A histidine stands on one strand of the target, with an arginine nearby and a patch of nonpolar side chains alongside. The target is an ATP synthase F1 complex delta/epsilon subunit N-terminal domain-containing protein from a Candidatus Acetothermia bacterium, and the binder is a nanobody. All structures and binding effects here are computed, and only experiments could confirm them.

Target sequence: MAGYSLAQMNVRLIGAERQVFSGEATALYAQGTEGWFGILSRHAPAIFALEDAPLRIVTDSGEHVFRVRAGVVHVRRDEVVILADEVSEGA

Starting nanobody: QVQLQESGGGLVQPGGSLRLSCAASGDVSSILALGWYRQSPGKQRELVATIFSDGYTYHVYSVKGRFTISRENAKNAWYLQMNSLKPEDTGVYYCHAFLRSGQTSWGQGTQVTVSS

Co-folded model of the target and the binder:
């Protein structure tokens, strides 16, 4: 019997000048103003403010880590849009 | 592509109000999010407020309750209503659009100066 697995969500990470990441993910973890938070598919509509901290995007092929400076995450249905002032990729 | 033009900046006393406007032309229907950013001299540009195409809004803590971002769909225009202005709100205010294509666009900026 097939068990339940995390559904994919579409994640887009946008810096001031360009889209830095676009892809399907099973989870996103980031530092918000009230602490660390995580987003899975089918999350209720929400907006989260981002701190200057690591942001992790978990995909079927692995984990992508970025450092973001100030921004906002908008979640609606299976769409996650992250707007950040600056984005740098992990080494 | 989208072109953005800001207007409505100026000189105002502390406690006063201004309304900034951002007019968009081009592929306006592709805008997923439009934001207002500001930059004071010698400082990094910072987010002030954002409105998403579904109507959800976000305002940074320092302006929450004083500034309101809004959209007028019929005119392809966005606004930043700024009330209870403080000297620390002084800076160049930019309109920024993020498109469904992944492209972004900036306006040219409009100066806001709050001083007695």
């Amino acid at each position: 019997m097939a068990g339940y697995s995390l559904a994919q969500m579409n994640v887009r990470l946008i810096g001031a000048e360009r889209q830095v990441f676009s892809g399907e993910a099973t989870a996103l973890y980031a530092q918000g103003t009230e602490g660390w938070f995580g987003i899975l598919s089918r999350h209720a509509p929400a907006i989260f403010a981002l701190e200057d901290a690591p942001l992790r995007i978990v995909t079927d092929s692995g984990e992508h880590v970025f450092r973001v400076r100030a921004g906002v995450v908008h979640v609606r249905r299976d769409e996650v849009v992250i707007l950040a002032d600056e984005v740098s990729e992990g080494a | 592509q989208v072109q953005l033009q800001e207007s409505g900046g100026g000189l105002v006393q502390p406690g006063g109000s201004l309304r900034l406007s951002c007019a968009a032309s081009g592929d306006v229907s592709s805008i997923l999010a439009l934001g207002w950013y500001r930059q004071s001299p010698g400082k990094q540009r910072e987010l002030v407020a954002t409105i998403f195409s579904d109507g959800y809004t976000y305002h940074v803590y320092s302006v929450k309750g004083r500034f309101t971002i809004s959209r007028e769909n019929a005119k392809n225009a966005w606004y930043l209503q700024m009330n209870s202005l403080k000297p620390e709100d002084t800076g160049v205010y930019y309109c920024h659009a993020f498109l469904r294509s992944g492209q972004t666009s900036w306006g040219q900026g409009t100066q806001v100066t709050v001083s007695s």

Numbering runs sequentially along each chain, without an antibody scheme. The histidine is the target's H74, and the arginine is its R76. The nanobody's CDR2 faces this area, while CDR3 lies by the target's stretch from R12 to Q19. Substitutions are always in the binder, and each trial builds on the best design so far.

## Trial 1: Positions 32 and 98

With L32→Y in CDR1 and F98→Y in CDR3, is the predicted binder better, worse or equivalent? About equivalent, so the starting design stays.

L32 only grazes the target's R12, whereas Y32 hydrogen-bonds to H74 and rests against V81. Y98 keeps the phenylalanine's contacts with the target's I14 and V81, loses L83, and hydrogen-bonds to R12 and Q19. The new bonds may merely repay the cost of taking polar groups out of water.

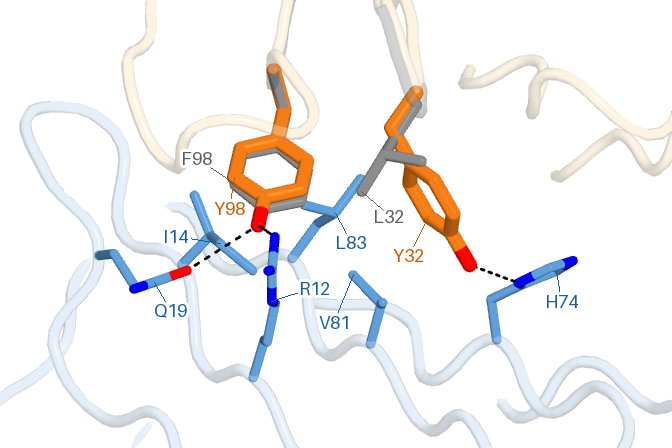
F98→Y and L32→Y near the target's R12, Q19, H74 and V81, with old side chains gray, new ones orange and target residues blue. Here and below, any dashes link polar atoms that lie close in one sampled model; the text goes by what most predictions agree on, which may be fewer bonds.

## Trial 2: Positions 54 and 58

Do D54→W and Y58→K, both in CDR2, make the modelled binder stickier? No, far less sticky, and both are dropped.

D54 hydrogen-bonds to the target's H74 and forms a salt bridge with R76, while Y58 covers I47, A49 and V72. The variant has no reliable pose. Removing an acid beside arginine and bringing a charge to a nonpolar patch could each be costly.

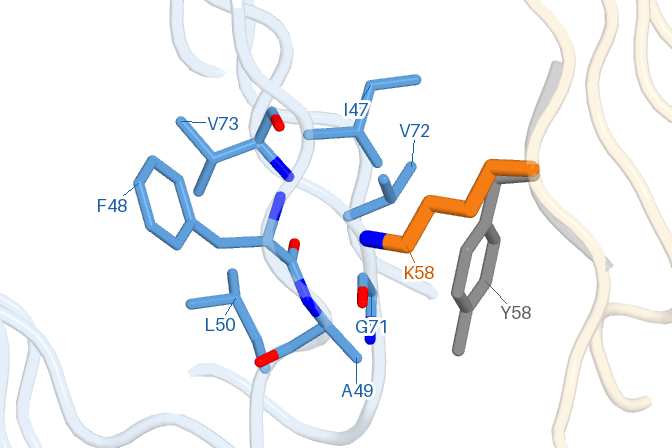
Y58→K, laid onto the earlier design's pose, near the target's I47, A49 and V72.

## Trial 3: Positions 54 and 56

Would a variant with D54→N and Y56→F in CDR2 be expected to bind more weakly or more strongly? Far more weakly, so neither is kept.

Y56 lies against the target's P45, I47 and H74. Phenylalanine removes only its hydroxyl, while asparagine keeps the shape of D54 but removes the charge facing R76. No trustworthy pose emerges, and this trial cannot separate the effects.

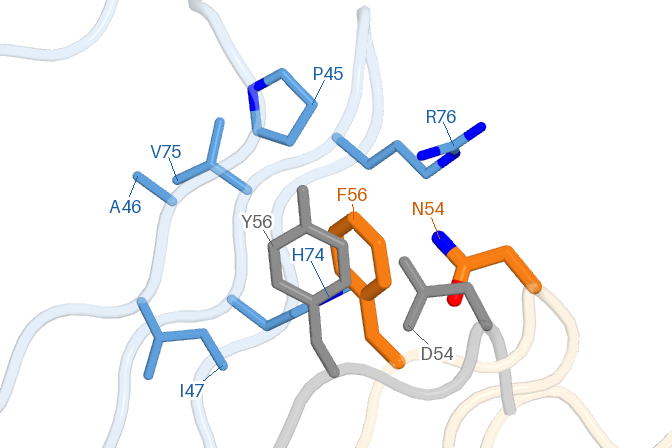
Y56→F and D54→N beside the target's P45, I47, H74 and R76.

## Trial 4: Positions 96 and 102

Do H96→K and G102→Y in CDR3 leave predicted binding increased, decreased or unchanged? Greatly decreased, and the starting design remains.

H96 hydrogen-bonds to the backbone of the target's A16, and G102 pairs backbone to backbone with Q19. The variant cannot be placed with confidence. Such bonds need precise spacing, which a long lysine or a ring replacing glycine might disturb.

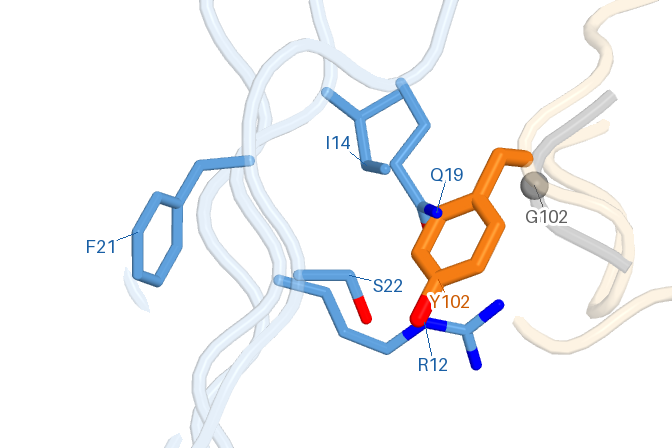
G102→Y, laid onto the earlier design's pose, near the target's R12, I14 and Q19.

## Trial 5: Position 98

Does F98→A in CDR3 make a better binder in the model? Yes, it does, and this becomes the best design so far.

The ring touches the target's I14, V81 and L83, while alanine reaches only I14. Lost contacts alone do not explain a gain. A small side chain may let neighbouring residues settle more comfortably against the target.

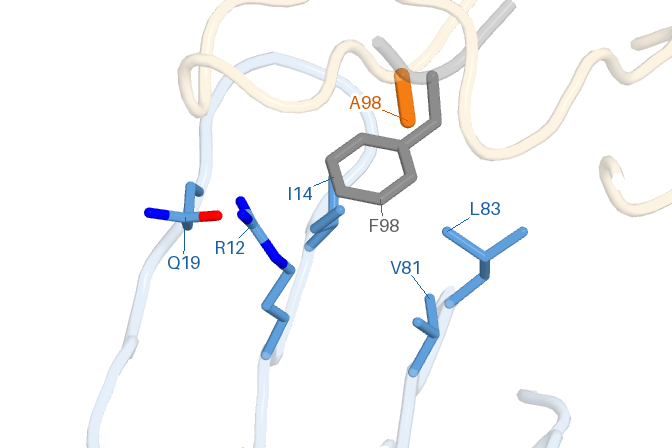
F98→A near the target's I14, V81 and L83.

## Trial 6: Positions 54 and 58

Are D54→S and Y58→D in CDR2 a predicted gain or loss for binding? Seemingly a large loss, so they are set aside.

S54 still hydrogen-bonds to the target's H74 but no longer reaches R76. D58 loses A49 and puts a charge against the nonpolar I47 and V72, probably a poor setting for it. Elsewhere the binder's F52 leaves the target's L83, and framework residue Y37 meets its D85.

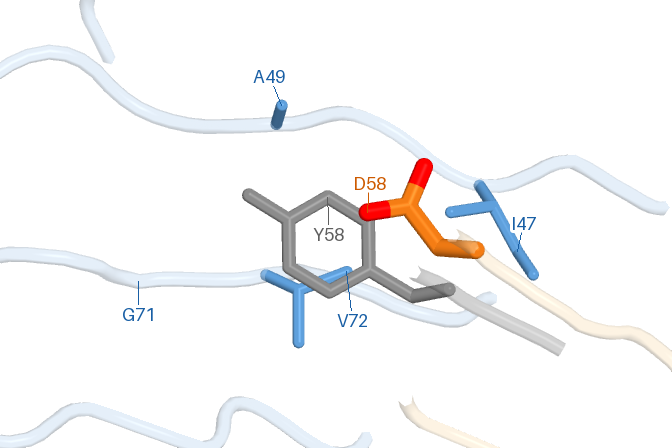
Y58→D beside the target's I47, A49 and V72.

## Trial 7: Positions 52 and 104

With F52→D in CDR2 and T104→Q in CDR3, is the predicted binder better, worse or equivalent? Far worse, and neither goes forward.

F52 spans the target's I47, H74, V81 and L83, but aspartate retains only H74. Q104 trades threonine's bond to the target's E17 backbone for one to G15, and touches I14. Despite new contacts elsewhere, the binder's D54 and Y56 lose H74 and its H96 loses A16, suggesting that both loops are unsettled.

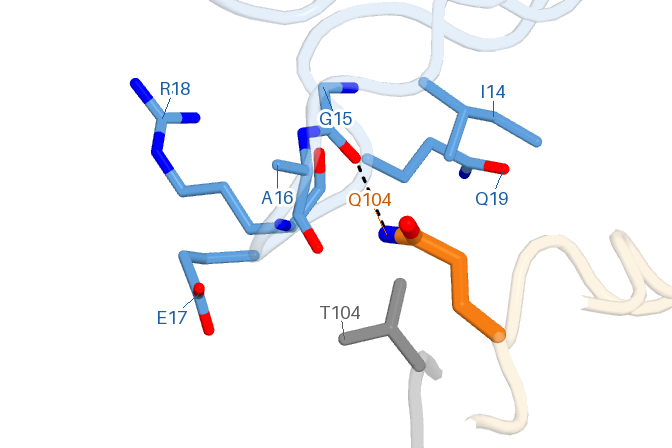
T104→Q beside the target's I14, G15 and E17.

## Trial 8: Positions 99 and 102

Do L99→Y and G102→A in CDR3 make the modelled binder stickier? No, much less sticky, so both are discarded.

L99 only brushes the target's R12, and G102 lightly meets R12 and Q19. The variant has no dependable pose, which these faint contacts do not explain. The loop may need glycine's flexibility, as trial 4 also allows, but position 102 is not changed alone in either trial.

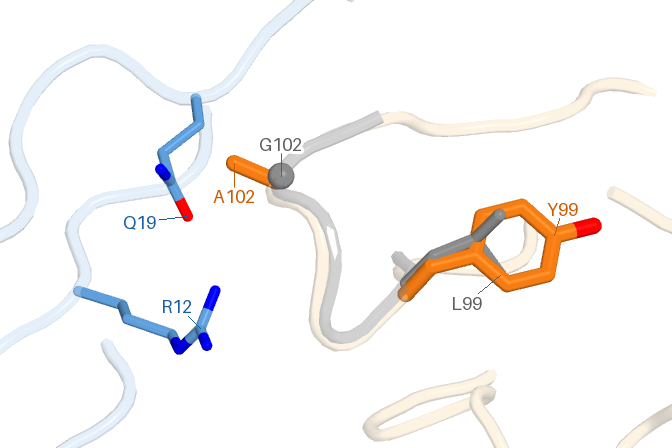
G102→A and L99→Y, laid onto the earlier design's pose, near the target's R12 and Q19.

## Trial 9: Position 52

Would the F52→L variant be expected to bind more weakly or more strongly? More weakly, so phenylalanine stays.

Leucine in this CDR2 position keeps the target's H74 but gives up I47, V81 and L83. The binder's L32 and A33 pick up V81 and L83, apparently without compensating. Being nonpolar seems insufficient here, and the broad, flat ring probably matters.

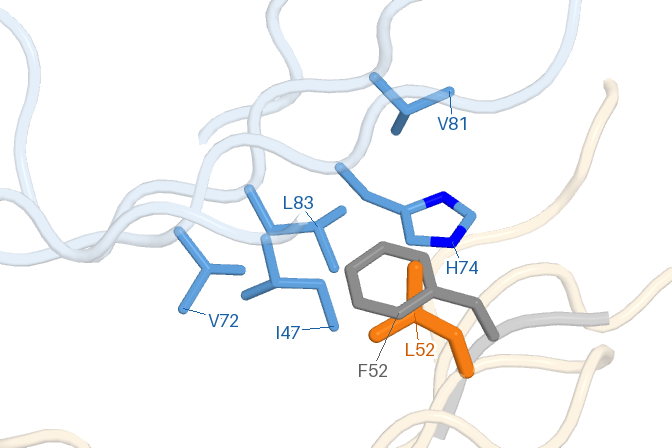
F52→L among the target's I47, H74, V81 and L83.

## Trial 10: Position 32

Does L32→Q in CDR1 leave predicted binding increased, decreased or unchanged? Decreased, and leucine is retained.

L32 now rests against the target's R12. Glutamine hydrogen-bonds to that arginine and also touches V81, so the contacts do not explain the decline. An added hydrogen bond need not improve a design.

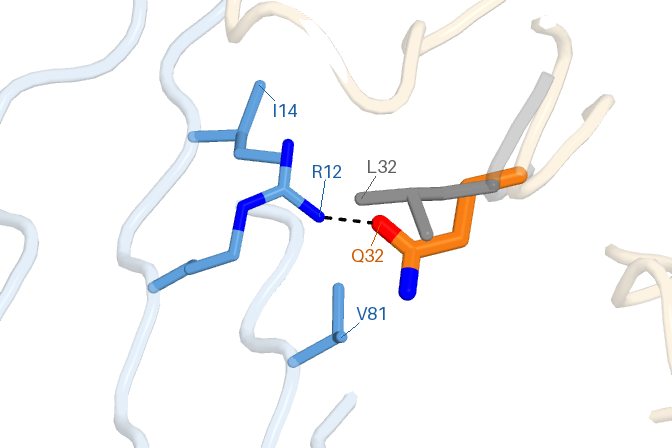
L32→Q near the target's R12, I14 and V81.

## Trial 11: Positions 52 and 54

Do F52→I and D54→H in CDR2 make a better binder in the model? No, a worse one, and both are dropped.

Like leucine, I52 keeps only the target's H74. H54 touches R76 but lacks aspartate's charge and its bond to H74. The binder's Y56 also shifts from the target's I47 and H74 toward R76. Either substitution could contribute to the loss.

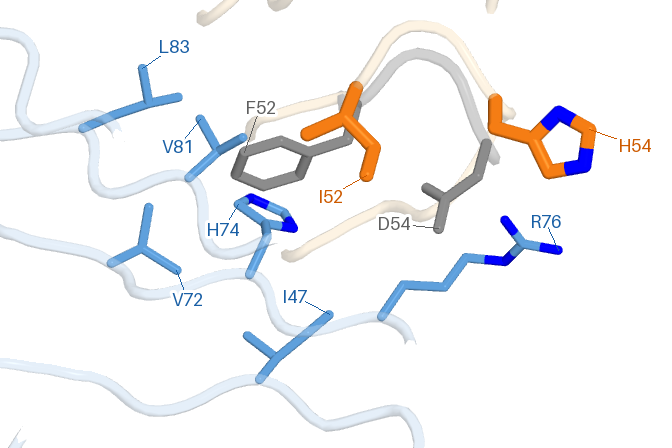
F52→I and D54→H near the target's I47, H74, R76 and L83.

## Trial 12: Positions 50 and 56

Are T50→I and Y56→M in CDR2 a predicted gain or loss for binding? Seemingly a gain, and both join A98 in the best design so far.

I50 keeps threonine's contact with the target's L83 and adds V72, replacing a hydroxyl with hydrocarbon beside nonpolar residues. Flexible M56 keeps the target's P45, I47 and H74 and adds A46. Both plausibly improve the fit, so the credit belongs to the pair.

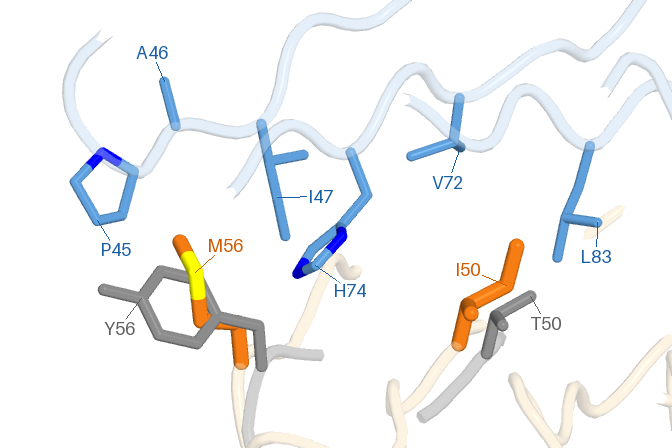
Y56→M and T50→I against the target's P45, A46, I47, V72, H74 and L83.

## Trial 13: Position 54

With D54→N alone in CDR2, is the predicted binder better, worse or equivalent? Far worse, so aspartate stays.

Asparagine preserves the hydrogen bond to the target's H74 but loses R76, salt bridge included. Because the side chains are so alike in size, this points to the negative charge. That reading also fits the earlier losses involving tryptophan, asparagine, serine and histidine here.

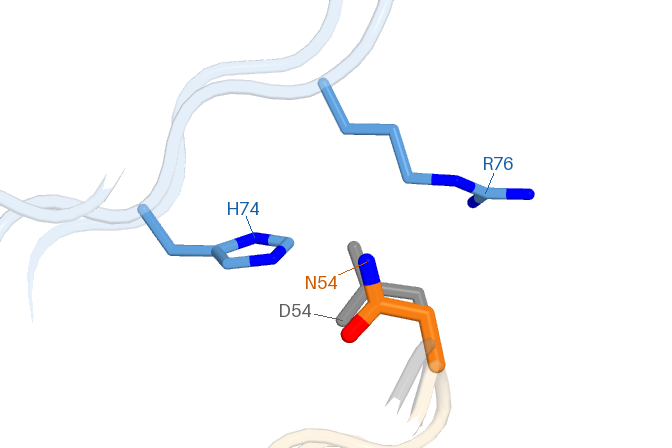
D54→N beside the target's H74 and R76.

## Trial 14: Positions 58 and 99

Do Y58→L in CDR2 and L99→Q in CDR3 make the modelled binder stickier? Yes, stickier, and both are carried forward.

L58 keeps the target's I47 and A49 and exchanges V72 for F48. Q99, like the leucine before it, only skims R12 and I14. The binder's L32 and F52 gain the target's V81, while G102 loses its backbone bond to Q19 and T104 its side contact with E17. Better nonpolar packing is plausible, but neither substitution is isolated.

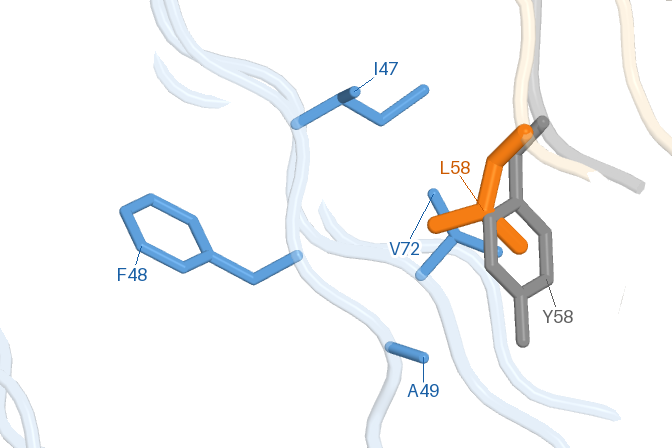
Y58→L beside the target's I47, F48, A49 and V72.

## Trial 15: Positions 52 and 98

Would a variant with F52→R in CDR2 and A98→V in CDR3 be expected to bind more weakly or more strongly? Far more weakly, and neither is kept.

F52 now contacts the target's I47, V72, H74, V81 and L83, and A98 meets I14 and L83. The variant yields no convincing pose. Arginine probably suits this largely nonpolar surface badly, and valine's own effect is unknown.

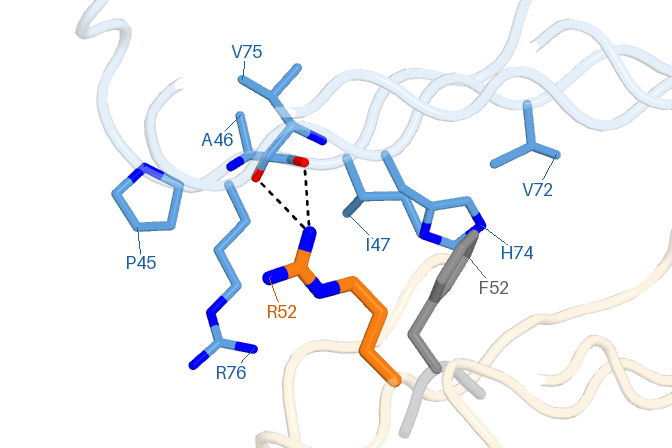
F52→R near the target's I47, V72, H74 and R76.

## Trial 16: Position 98

Does A98→D in CDR3 leave predicted binding increased, decreased or unchanged? Decreased, so alanine remains.

Aspartate keeps the target's L83 but loses I14, and its charge is probably unwelcome beside these hydrocarbon side chains. The binder also loses contacts from F52 to V81, M56 to I47, and framework Q44 to E86.

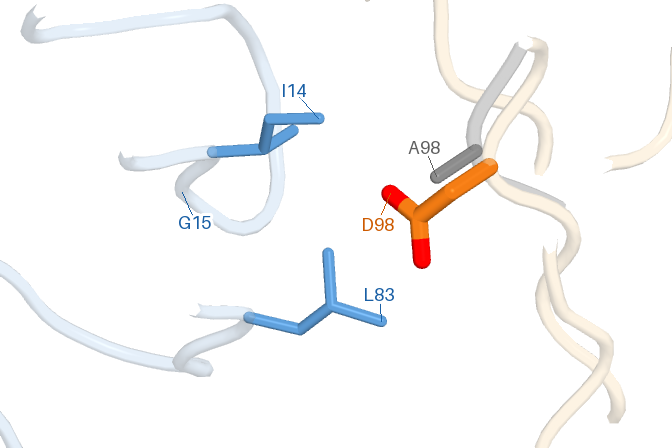
A98→D near the target's I14, G15 and L83.

## Trial 17: Position 101

Does S101→R in CDR3 make a better binder in the model? No, a worse one, and serine stays.

Both side chains make only glancing contact with the target's R12 and Q19, and the binder's T104 regains some contact with E17. The contacts do not explain the result, though repulsion from the target's R12 is possible.

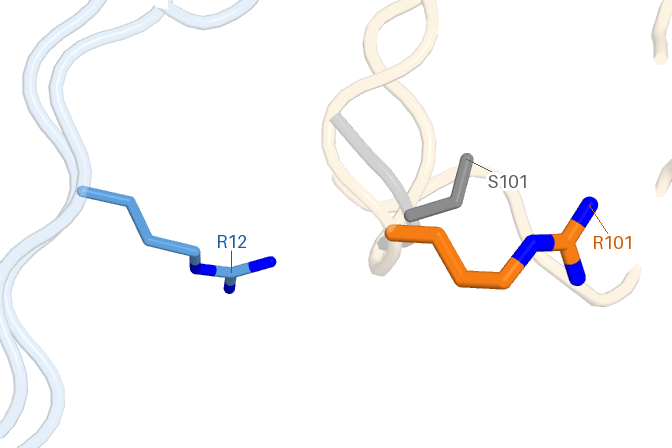
S101→R near the target's R12.

## Trial 18: Positions 58 and 104

Are L58→V in CDR2 and T104→F in CDR3 a predicted gain or loss for binding? Seemingly a large loss, so both are left out.

The shorter V58 keeps the target's I47 but loses F48 and A49. F104 lies against I14, G15 and A16 but gives up threonine's hydrogen bonds to the backbone of A16 and E17. The binder's H96 and W106 lose their bonds to A16 too, suggesting that the ring disrupts a shared network.

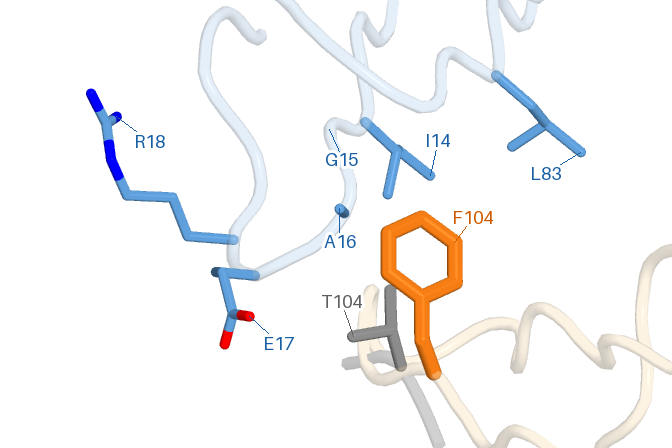
T104→F against the target's I14, G15, A16 and E17.

## What this target wants

The overall best design comes from trial 14 and carries T50→I, Y56→M, Y58→L, F98→A and L99→Q. Its modelled interface is confident, and it is predicted to bind far better than the start.

Final nanobody: QVQLQESGGGLVQPGGSLRLSCAASGDVSSILALGWYRQSPGKQRELVAIIFSDGMTLHVYSVKGRFTISRENAKNAWYLQMNSLKPEDTGVYYCHAAQRSGQTSWGQGTQVTVSS

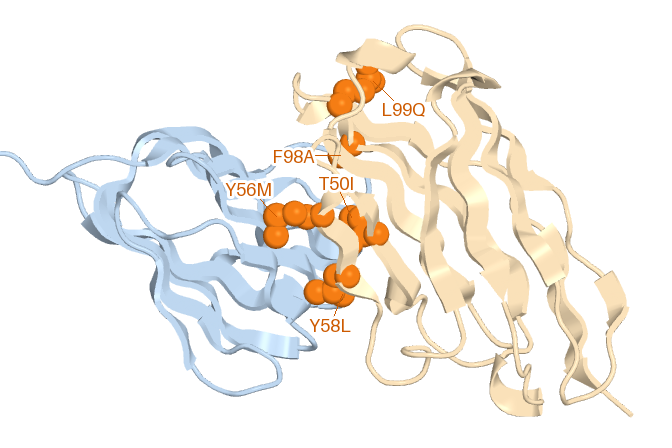
The whole final complex, with the target pale blue, the binder pale orange and side chains that differ from the start as orange spheres.

The predictions favor a CDR2 that covers the target's nonpolar strands, with phenylalanine at binder position 52 and aspartate at 54, facing the target's H74 and R76. Isoleucine at 50, methionine at 56 and leucine at 58 suit the surrounding surface, though each arrives with a partner substitution.

In CDR3, they favor small, nonpolar alanine at 98. The binder's H96, T104 and framework W106 hydrogen-bond to the target's backbone around A16 and E17, and its R100 bonds through its backbone to R12. Framework Q44 and R45 add polar contacts with the target's R69, D85 and E86.

The predictions argue against neutralizing position 54, removing the ring at 52, or introducing aspartate at 98, glutamine at 32 or arginine at 101. With less certainty, because the evidence comes from paired substitutions, they also disfavor charges at 52 and 58 and replacements for H96, G102 and T104.